Mutating a minibinder against the glycine cleavage system H protein

The starting design was a helical minibinder of 75 residues, set against the glycine cleavage system H protein.

Target sequence: MYPENFRYTKDHEWVKIEGDTASVGITDFAQSQLGDVVFVELPEIGEELKSHQTLGVVESVKAVSDIYSPISGEVTEVNEGLNDVPEILNQDPHSKGWIIKLKIKDKSELDELMSASEYEKYLEGLKDEE

Starting binder sequence: SEEARRRVYQRLNAVRRVIKRLKREVKRRFGPSREIDEAFIGIRQAKQEFFYRFYEEYGFEALDRLLEEIARRYL

Here is the predicted structure of the unmutated complex.
């Protein structure tokens, strides 16, 4: 369910690293908690983001949430398809549901992110708290 | 109807885009800050709750008419 080559945040974002570029999206858990996504606010290409800076907003039928960048970098691509078909985030969050691509500024920040197994354990801890 | 549902969705998204443009203008004039981000999350949440409660209270046809009026006068 959670790709082993991704890294994860406690705020339920994922990162896929491809050389000096990263793709960022929200996890399957995040989309399930949000429900039906109706709107995504995307950043501008060229925007510089710092780790844990808001990169955008997701709105569902009943909830609104910030999306935080897992790492620092410059936005090089945005998934403009989300402007027309935001439900991609519900349908395929880990693949077609990527939100931005960025040029990585500081690769050492990746060491602070969770592996897939760590993220799965983190989610199990949330169920115990309810 | 299908046309009415698409129209309502498109009009709700037009409202969301106005909020995005306003946030961008505020940040351009006053600089980015966490306080501005938090304020605009609040605005989006209030807007979402208003339209959801309006729909629950008055139904789809009333919501469609309201959004048509908002679009004609303000969007």
């Amino acid at each position: 369910m959670y790709p082993e080559n991704f890294r994860y945040t406690k705020d339920h974002e994922w990162v896929k690293i491809e050389g000096d570029t990263a793709s960022v999206g929200i996890t399957d858990f995040a989309q399930s908690q949000l429900g039906d996504v109706v709107f995504v606010e995307l950043p501008e290409i060229g925007e510089e983001l710092k780790s844990h800076q808001t990169l955008g907003v997701v709105e569902s039928v009943k909830a609104v949430s910030d999306i935080y960048s897992p790492i620092s970098g410059e936005v090089t691509e945005v998934n403009e398809g989300l402007n027309d078909v935001p439900e991609i985030l519900n349908q395929d969050p880990h693949s077609k549901g990527w939100i931005i691509k960025l040029k990585i500024k500081d690769k050492s920040e990746l060491d602070e992110l969770m592996s897939a197994s760590e993220y799965e354990k983190y989610l199990e801890g949330l169920k115990d708290e309810e | 109807s299908e046309e009415a549902r698409r129209r309502v969705y498109q009009r709700l998204n037009a409202v969301r885009r106005v909020i995005k443009r306003l946030k961008r203008e505020v940040k351009r004039r006053f600089g980015p800050s966490r306080e501005i981000d938090e304020a605009f999350i609040g605005i989006r949440q209030a807007k979402q709750e208003f339209f959801y409660r309006f729909y629950e209270e008055y139904g789809f046809e009333a919501l469609d008419r309201l959004l048509e009026e908002i679009a004609r006068r303000y969007l």

The binder faced a patch of acidic and hydrophobic residues with its first two helices. On helix 1, Arg16 lay against the target's Phe39 and formed a salt bridge with Glu59, while Lys23 and Arg24 paired with Glu41 and Glu44. Binder Tyr9 and Lys20 hydrogen-bonded to the target backbone at Val38 and Leu42.

On helix 2, Arg44 paired with the target's Glu41 and Glu59, and Lys47 also reached Glu59. Binder Ile41 and Gln45 rested on target Val57 and Val64, and Gln48 hydrogen-bonded to the backbone of target Ser60 and Val61. All structures and binding effects here were predicted by computation, not measured in experiments. Each round mutated the best design so far, called the reference, and was compared with it.

1. The first round combined R34K, K47R and Y52H on helix 2. Arg34 had grazed target Tyr68, Lys47 had paired with Glu59, and Tyr52 had no consistent partner. The variant underperformed badly in silico and could not be placed reliably on the target. Both swaps of basic residues preserved charge, so side-chain shape or the loss of the tyrosine may have mattered, but the effects could not be separated.

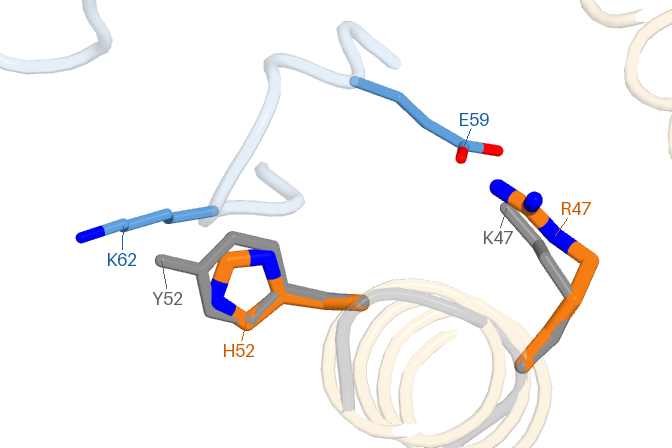
K47R and Y52H overlaid on the earlier design's pose, with old side chains in gray, new ones in orange, and target Glu59 and Lys62 in blue. Each close-up shows one of several predicted models, with close polar atoms joined by dashes; the text goes by what most predictions agree on, which may be fewer bonds.

2. Next came R16Y, D37R and K47G. Arg16 and Lys47 had both formed salt bridges with target Glu59, with Arg16 also touching Phe39, while Asp37 had only brushed Thr54. The modelled interface deteriorated sharply, leaving no dependable binding arrangement. Removing two positive charges beside Glu59 was a plausible cause, and glycine may also have loosened helix 2.

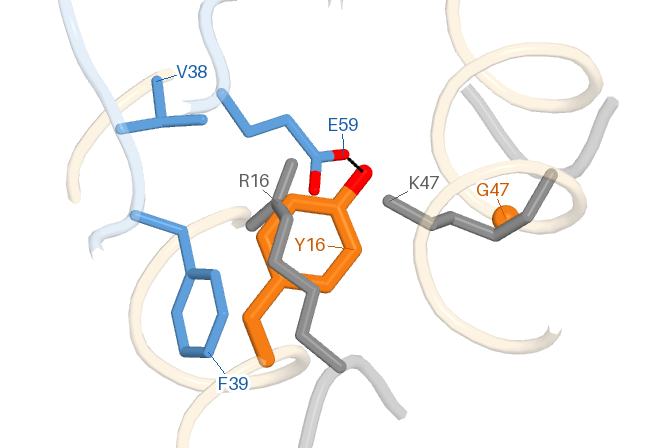
R16Y and K47G beside target Val38, Phe39 and Glu59.

3. R16H alone replaced the arginine that lay across target Phe39 and Glu59. This design was expected to be a much weaker binder, and its position on the target became uncertain. Histidine is shorter than arginine and mostly uncharged at neutral pH, so it probably could not reproduce either the reach or the salt bridge.

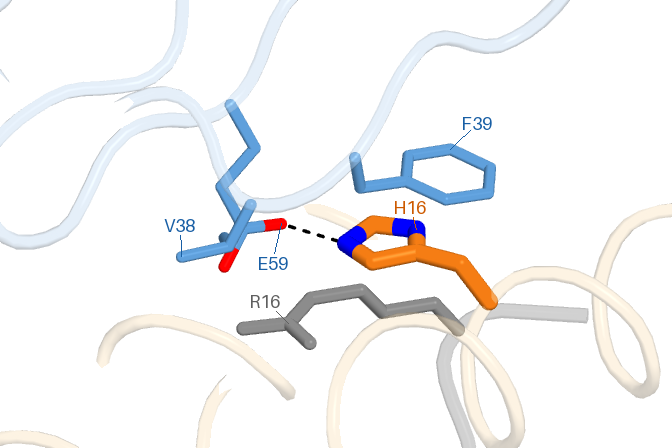
R16H with target Val38, Phe39 and Glu59.

4. R16V put a small hydrophobic residue at the same site, again in place of the arginine touching Phe39 and Glu59. It fell far short of the reference in silico, with no trustworthy placement. Valine branches close to the backbone, which suits helices poorly, and it may have been too short to reach Phe39. The starting design remained the reference.

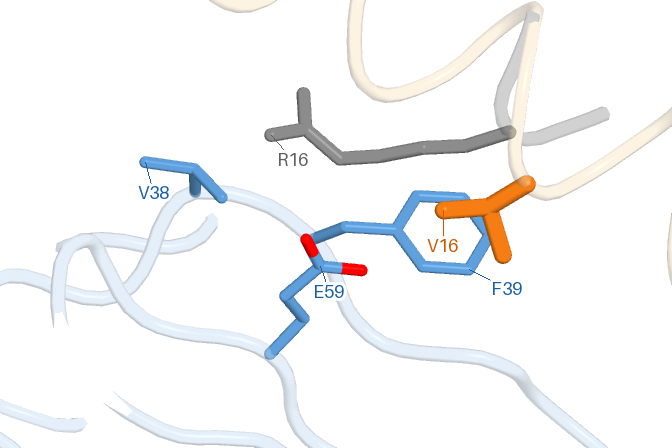
R16V with target Val38, Phe39 and Glu59.

5. R16Q, Q45K and E56L came together. Arg16 had contacted target Phe39 and Glu59, Gln45 had rested on Val64, and Glu56 had no regular contact. The modelled interface improved greatly, and all three mutations entered the new reference. Gln16 kept the Phe39 contact without the salt bridge, while Lys45 and Leu56 had no steady partners. The binder shifted: Tyr9 gained a hydrogen bond to target Asp36 and contact with Val61, as the links to target Leu42, Glu44 and Asp66 disappeared. The new seating may explain the gain, though no single mutation could be credited.

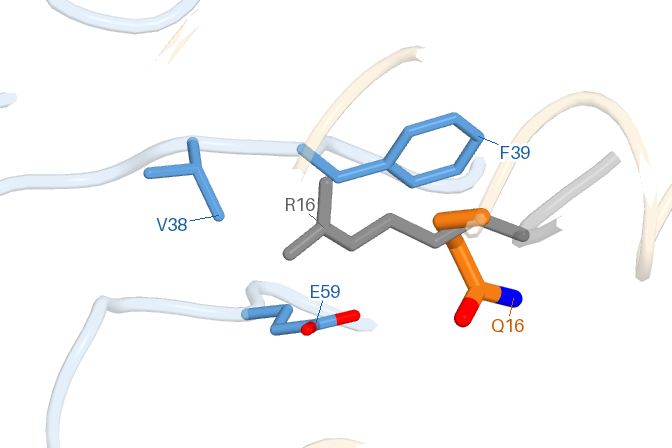
R16Q near target Val38, Phe39 and Glu59.

6. N13S, R44I and Q48A shortened three interface side chains. In the reference, Asn13 hydrogen-bonded to the backbone of target Val38, Arg44 paired with Glu41 and lay over Val57 and Val64, and Gln48 bonded to the backbone of Val61 and Lys62. The variant underperformed in silico. Ser13 lost its hold, Ile44 kept only Val64, and Ala48 just skimmed Glu59. The binder moved, and Arg6 took over from Tyr9 at target Asp36, apparently without making up for the lost polar contacts.

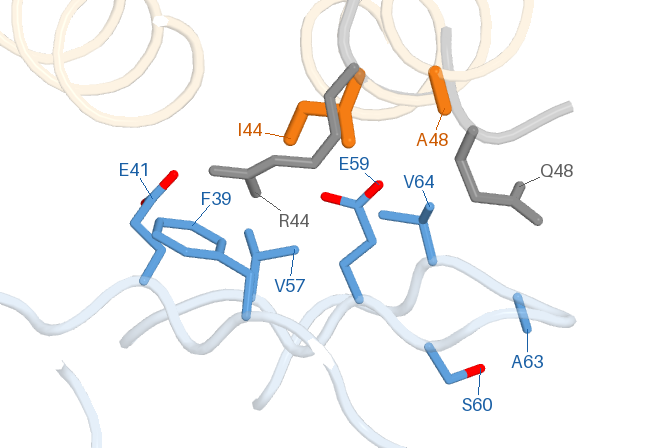
R44I and Q48A among target residues including Glu41, Val57, Glu59 and Val64.

7. Q16H exchanged the glutamine resting on target Phe39 for histidine. The prediction was a far weaker binder, with no well-defined position on the target. Since Gln16 had no salt bridge to lose, charge alone seemed not to explain the results at this site. A flexible side chain such as glutamine or arginine probably fitted better than a rigid ring.

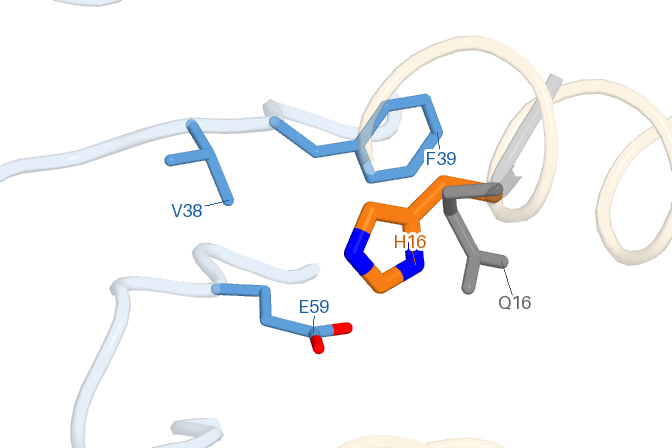
Q16H next to target Val38, Phe39 and Glu59.

8. N13D turned the amide that hydrogen-bonded to the backbone of target Val38 into a carboxylate of similar size. The modelled interface deteriorated severely, and no reliable complex emerged. Aspartate lacks asparagine's side-chain hydrogen-bond donor, and its negative charge was probably unwelcome on this acidic surface.

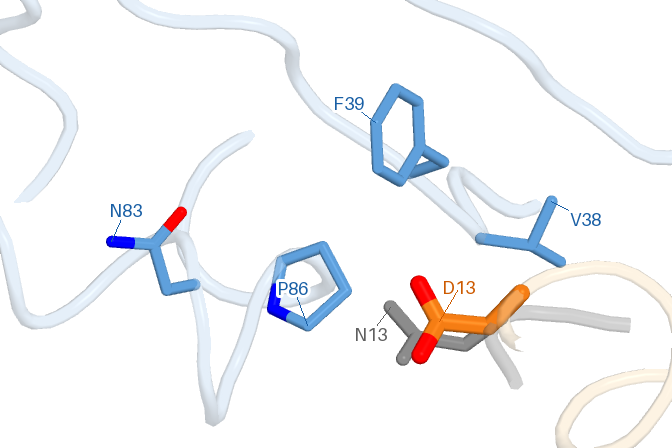
N13D with target Val38, Phe39, Asn83 and Pro86.

9. Y9F removed the hydroxyl from Tyr9, which had hydrogen-bonded to target Asp36 while nestling against Asp36, Val38 and Val61. In silico, the variant underperformed by a wide margin. Phe9 kept the same neighbours but lost the hydrogen bond. Elsewhere, binder Arg5 gained a salt bridge with Asp36 and Lys20 left Glu41. The result suggested that the hydroxyl supplied something the ring alone could not.

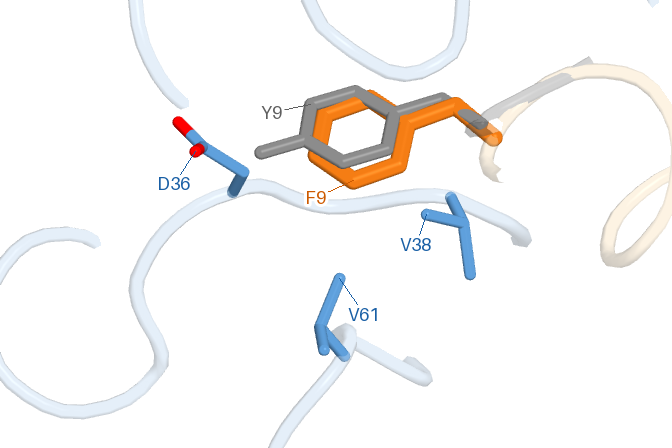
Y9F against target Asp36, Val38 and Val61.

10. Y9F was then combined with two reversions, Q16R and L56E. Tyr9 had engaged target Asp36, Val38 and Val61, Gln16 had touched Phe39, and Leu56 had no lasting contact. A much weaker binder was expected. Arg16 recovered its Glu59 salt bridge, and the binder shifted to regain the original links to Leu42 and Glu44. However, Phe9 scarcely reached Val38, and binder Arg17 lost target Asn83 and Asp84. The older contacts seemed a poor trade, although Y9F had been very costly by itself.

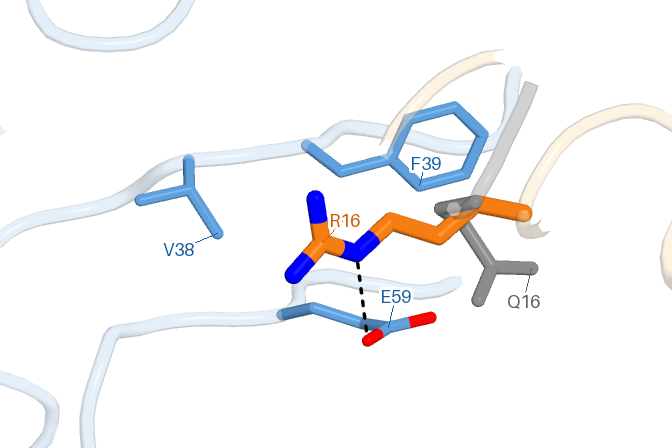
Q16R beside target Val38, Phe39 and Glu59.

11. A62G changed an alanine on helix 3 that had no persistent contact with the target. The variant did far worse than the reference in silico. Gly62 had no partner either, and binder Gln16 even gained a hydrogen bond to target Glu59, so the contacts did not explain the result. Glycine's flexibility may have destabilized the supporting helix.

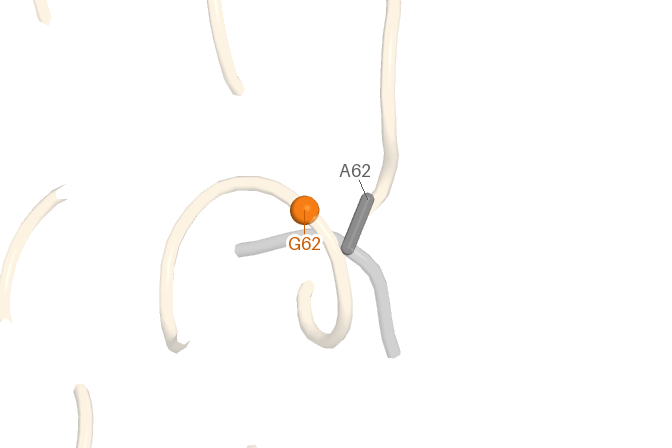
A62G, with no target residue near enough to be drawn.

12. This round introduced R5Q, K20G and Q48L. Arg5 had brushed target Asp36, Lys20 had leaned on Glu41, and Gln48 had hydrogen-bonded to the backbone of Val61 and Lys62. The modelled interface deteriorated greatly. Gln5 and Gly20 made little or no contact, and Leu48 touched Lys62 and Ala63 without hydrogen bonds. Despite some new contacts elsewhere, binder Tyr9 also lost Asp36 and Val61. Weakened anchoring on both helices was a likely cause.

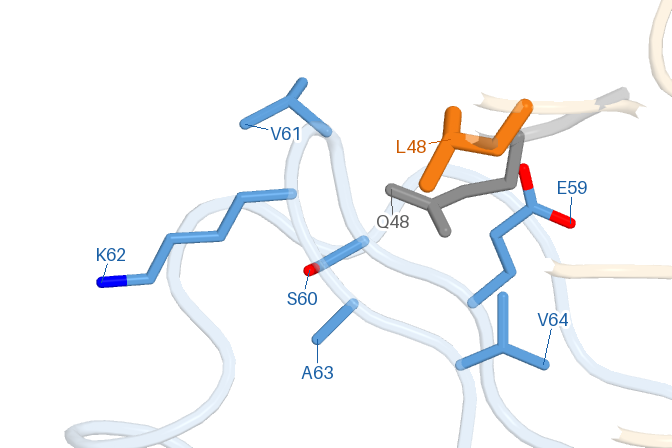
Q48L along the target stretch from Glu59 to Val64.

13. R44W replaced the arginine that paired with target Glu41 and covered Val57 and Val64. The variant outperformed the reference in silico and took its place. Trp44 lay against Phe39, Glu41, Val57, Glu59 and Val64 and hydrogen-bonded to Glu59. Its broad indole ring probably suited this patch by covering hydrophobic surface while offering an NH to a carboxylate. That appeared to outweigh losing the salt bridge and binder Lys20's contact with Glu41.

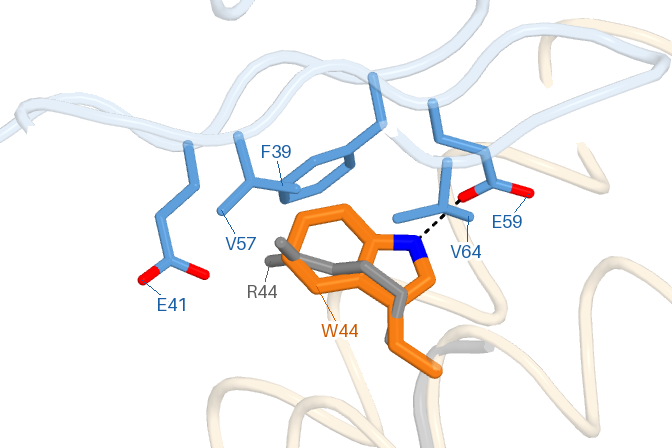
R44W with target Phe39, Glu41, Val57, Glu59 and Val64.

14. N13M, R17Y and W44N followed. Asn13 had bonded to the backbone of target Val38, Arg17 had held the Asn83 backbone and paired with Asp84, and Trp44 had covered the patch around Val57. The design was predicted to bind far more weakly, and its placement was unresolved. Giving up polar anchors on helix 1 along with the large ring on helix 2 probably removed too much of the interface.

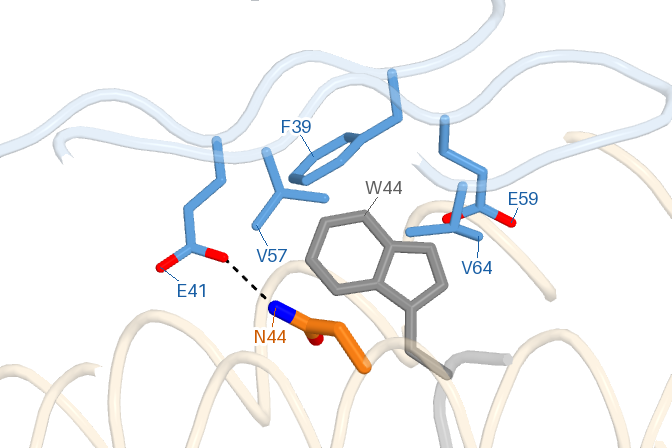
W44N with target Phe39, Glu41, Val57, Glu59 and Val64.

15. R17Y was next joined by Q48N and Y52L. Arg17 had engaged target Asn83 and Asp84, Gln48 had bonded to the backbone of Val61 and Lys62, and Tyr52 by now rested on those same loop residues. The variant underperformed heavily in silico, without a credible docked arrangement. Asparagine may have been too short to make glutamine's hydrogen bonds, and tyrosine could not replace Arg17's charge, but neither effect was isolated.

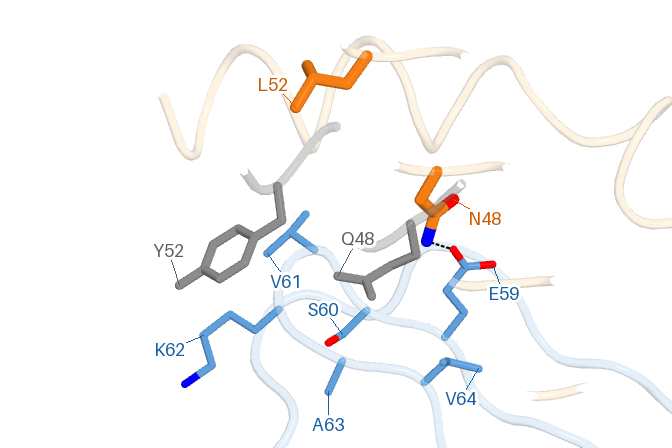
Q48N and Y52L beside target residues Glu59 through Val64.

16. K23H, K45N and Y52D altered Lys23, which paired with target Glu41, Lys45, which now touched Val64, and Tyr52, which lay on Val61 and Lys62. The modelled interface deteriorated steeply, and new contacts could not be assigned with confidence. Together the mutations made the binder less positive, probably a handicap against an acidic target, and they also took an aromatic ring away from the loop.

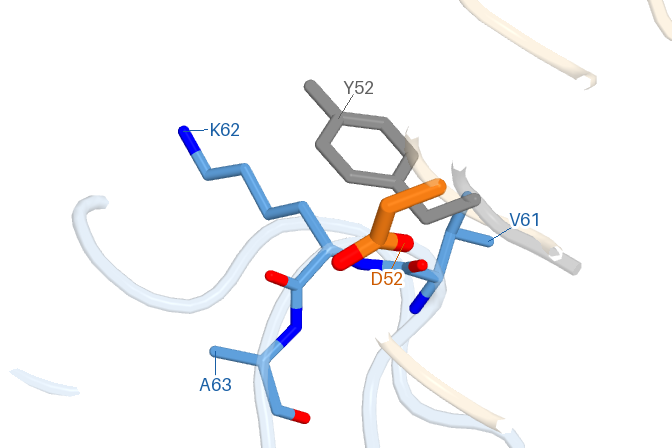
Y52D overlaid on the earlier design's pose, near target Val61, Lys62 and Ala63.

17. Y9R, N13D and Q48M each changed a hydrogen-bonding residue. Tyr9 had bonded to target Asp36, Asn13 to the Val38 backbone, and Gln48 to the backbone of Val61 and Lys62. The result was expected to be a much weaker binder, and it found no convincing position. N13D alone had done similar damage, so the separate effects of Arg9 and Met48 remained unknown.

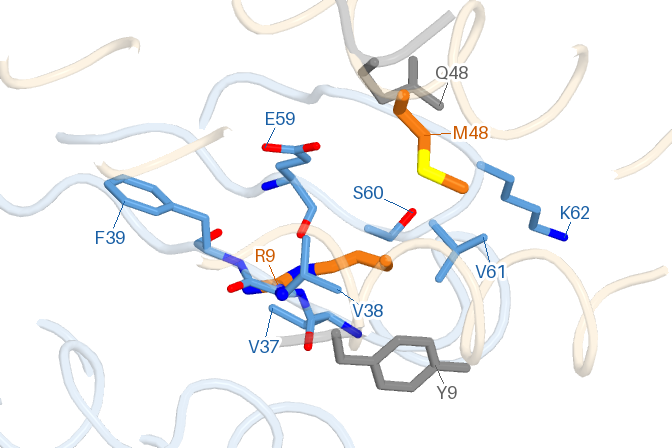
Y9R and Q48M overlaid on the earlier design's pose, with target residues including Val38, Glu59, Val61 and Lys62.

The best design overall came from round 13. It carried R16Q, R44W, Q45K and E56L, had a confidently predicted interface, and far outperformed the starting design in silico.

Final binder sequence: SEEARRRVYQRLNAVQRVIKRLKREVKRRFGPSREIDEAFIGIWKAKQEFFYRFYLEYGFEALDRLLEEIARRYL

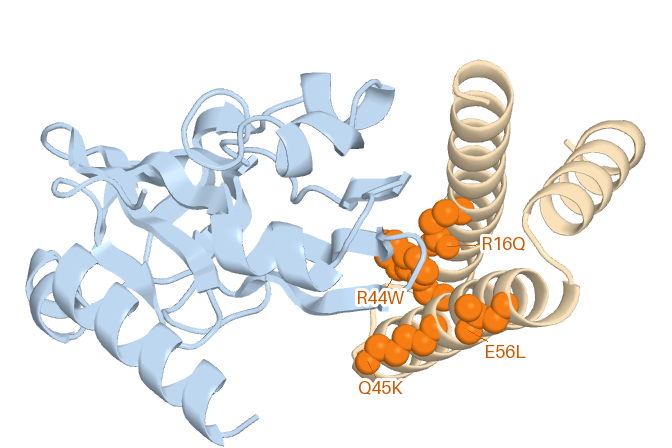
The final complex, with the target in pale blue, the binder in pale orange, and side chains that differ from the start as orange spheres.

On helix 1, the predictions favored tyrosine at binder position 9, with its ring on target Val38 and Val61 and its hydroxyl available to Asp36. They favored asparagine at 13 for the Val38 backbone, and a flexible side chain at 16 against Phe39. Glutamine filled that role in the best design, though its advantage over arginine was never isolated. Binder Leu12 added hydrophobic contact with Val38.

On helix 2, the clearest preference was tryptophan at 44, spanning target Phe39, Val57 and Val64 while hydrogen-bonding to Glu59. Binder Gln48 and Tyr52 held the target loop at Val61 and Lys62, and across both helices Arg17, Lys23 and Lys47 matched the charges of target Asp84, Glu41 and Glu59. Support for those five residues came only from their contacts and from combined mutations.

The predictions disfavored aspartate at 13, phenylalanine at 9, histidine or valine at 16, and glycine within the helices, even away from the interface. Overall, they favored a binder with aromatic rings over the target's hydrophobic patches, neutral hydrogen-bonding groups along its exposed backbone, and positive charges beside the surrounding acids.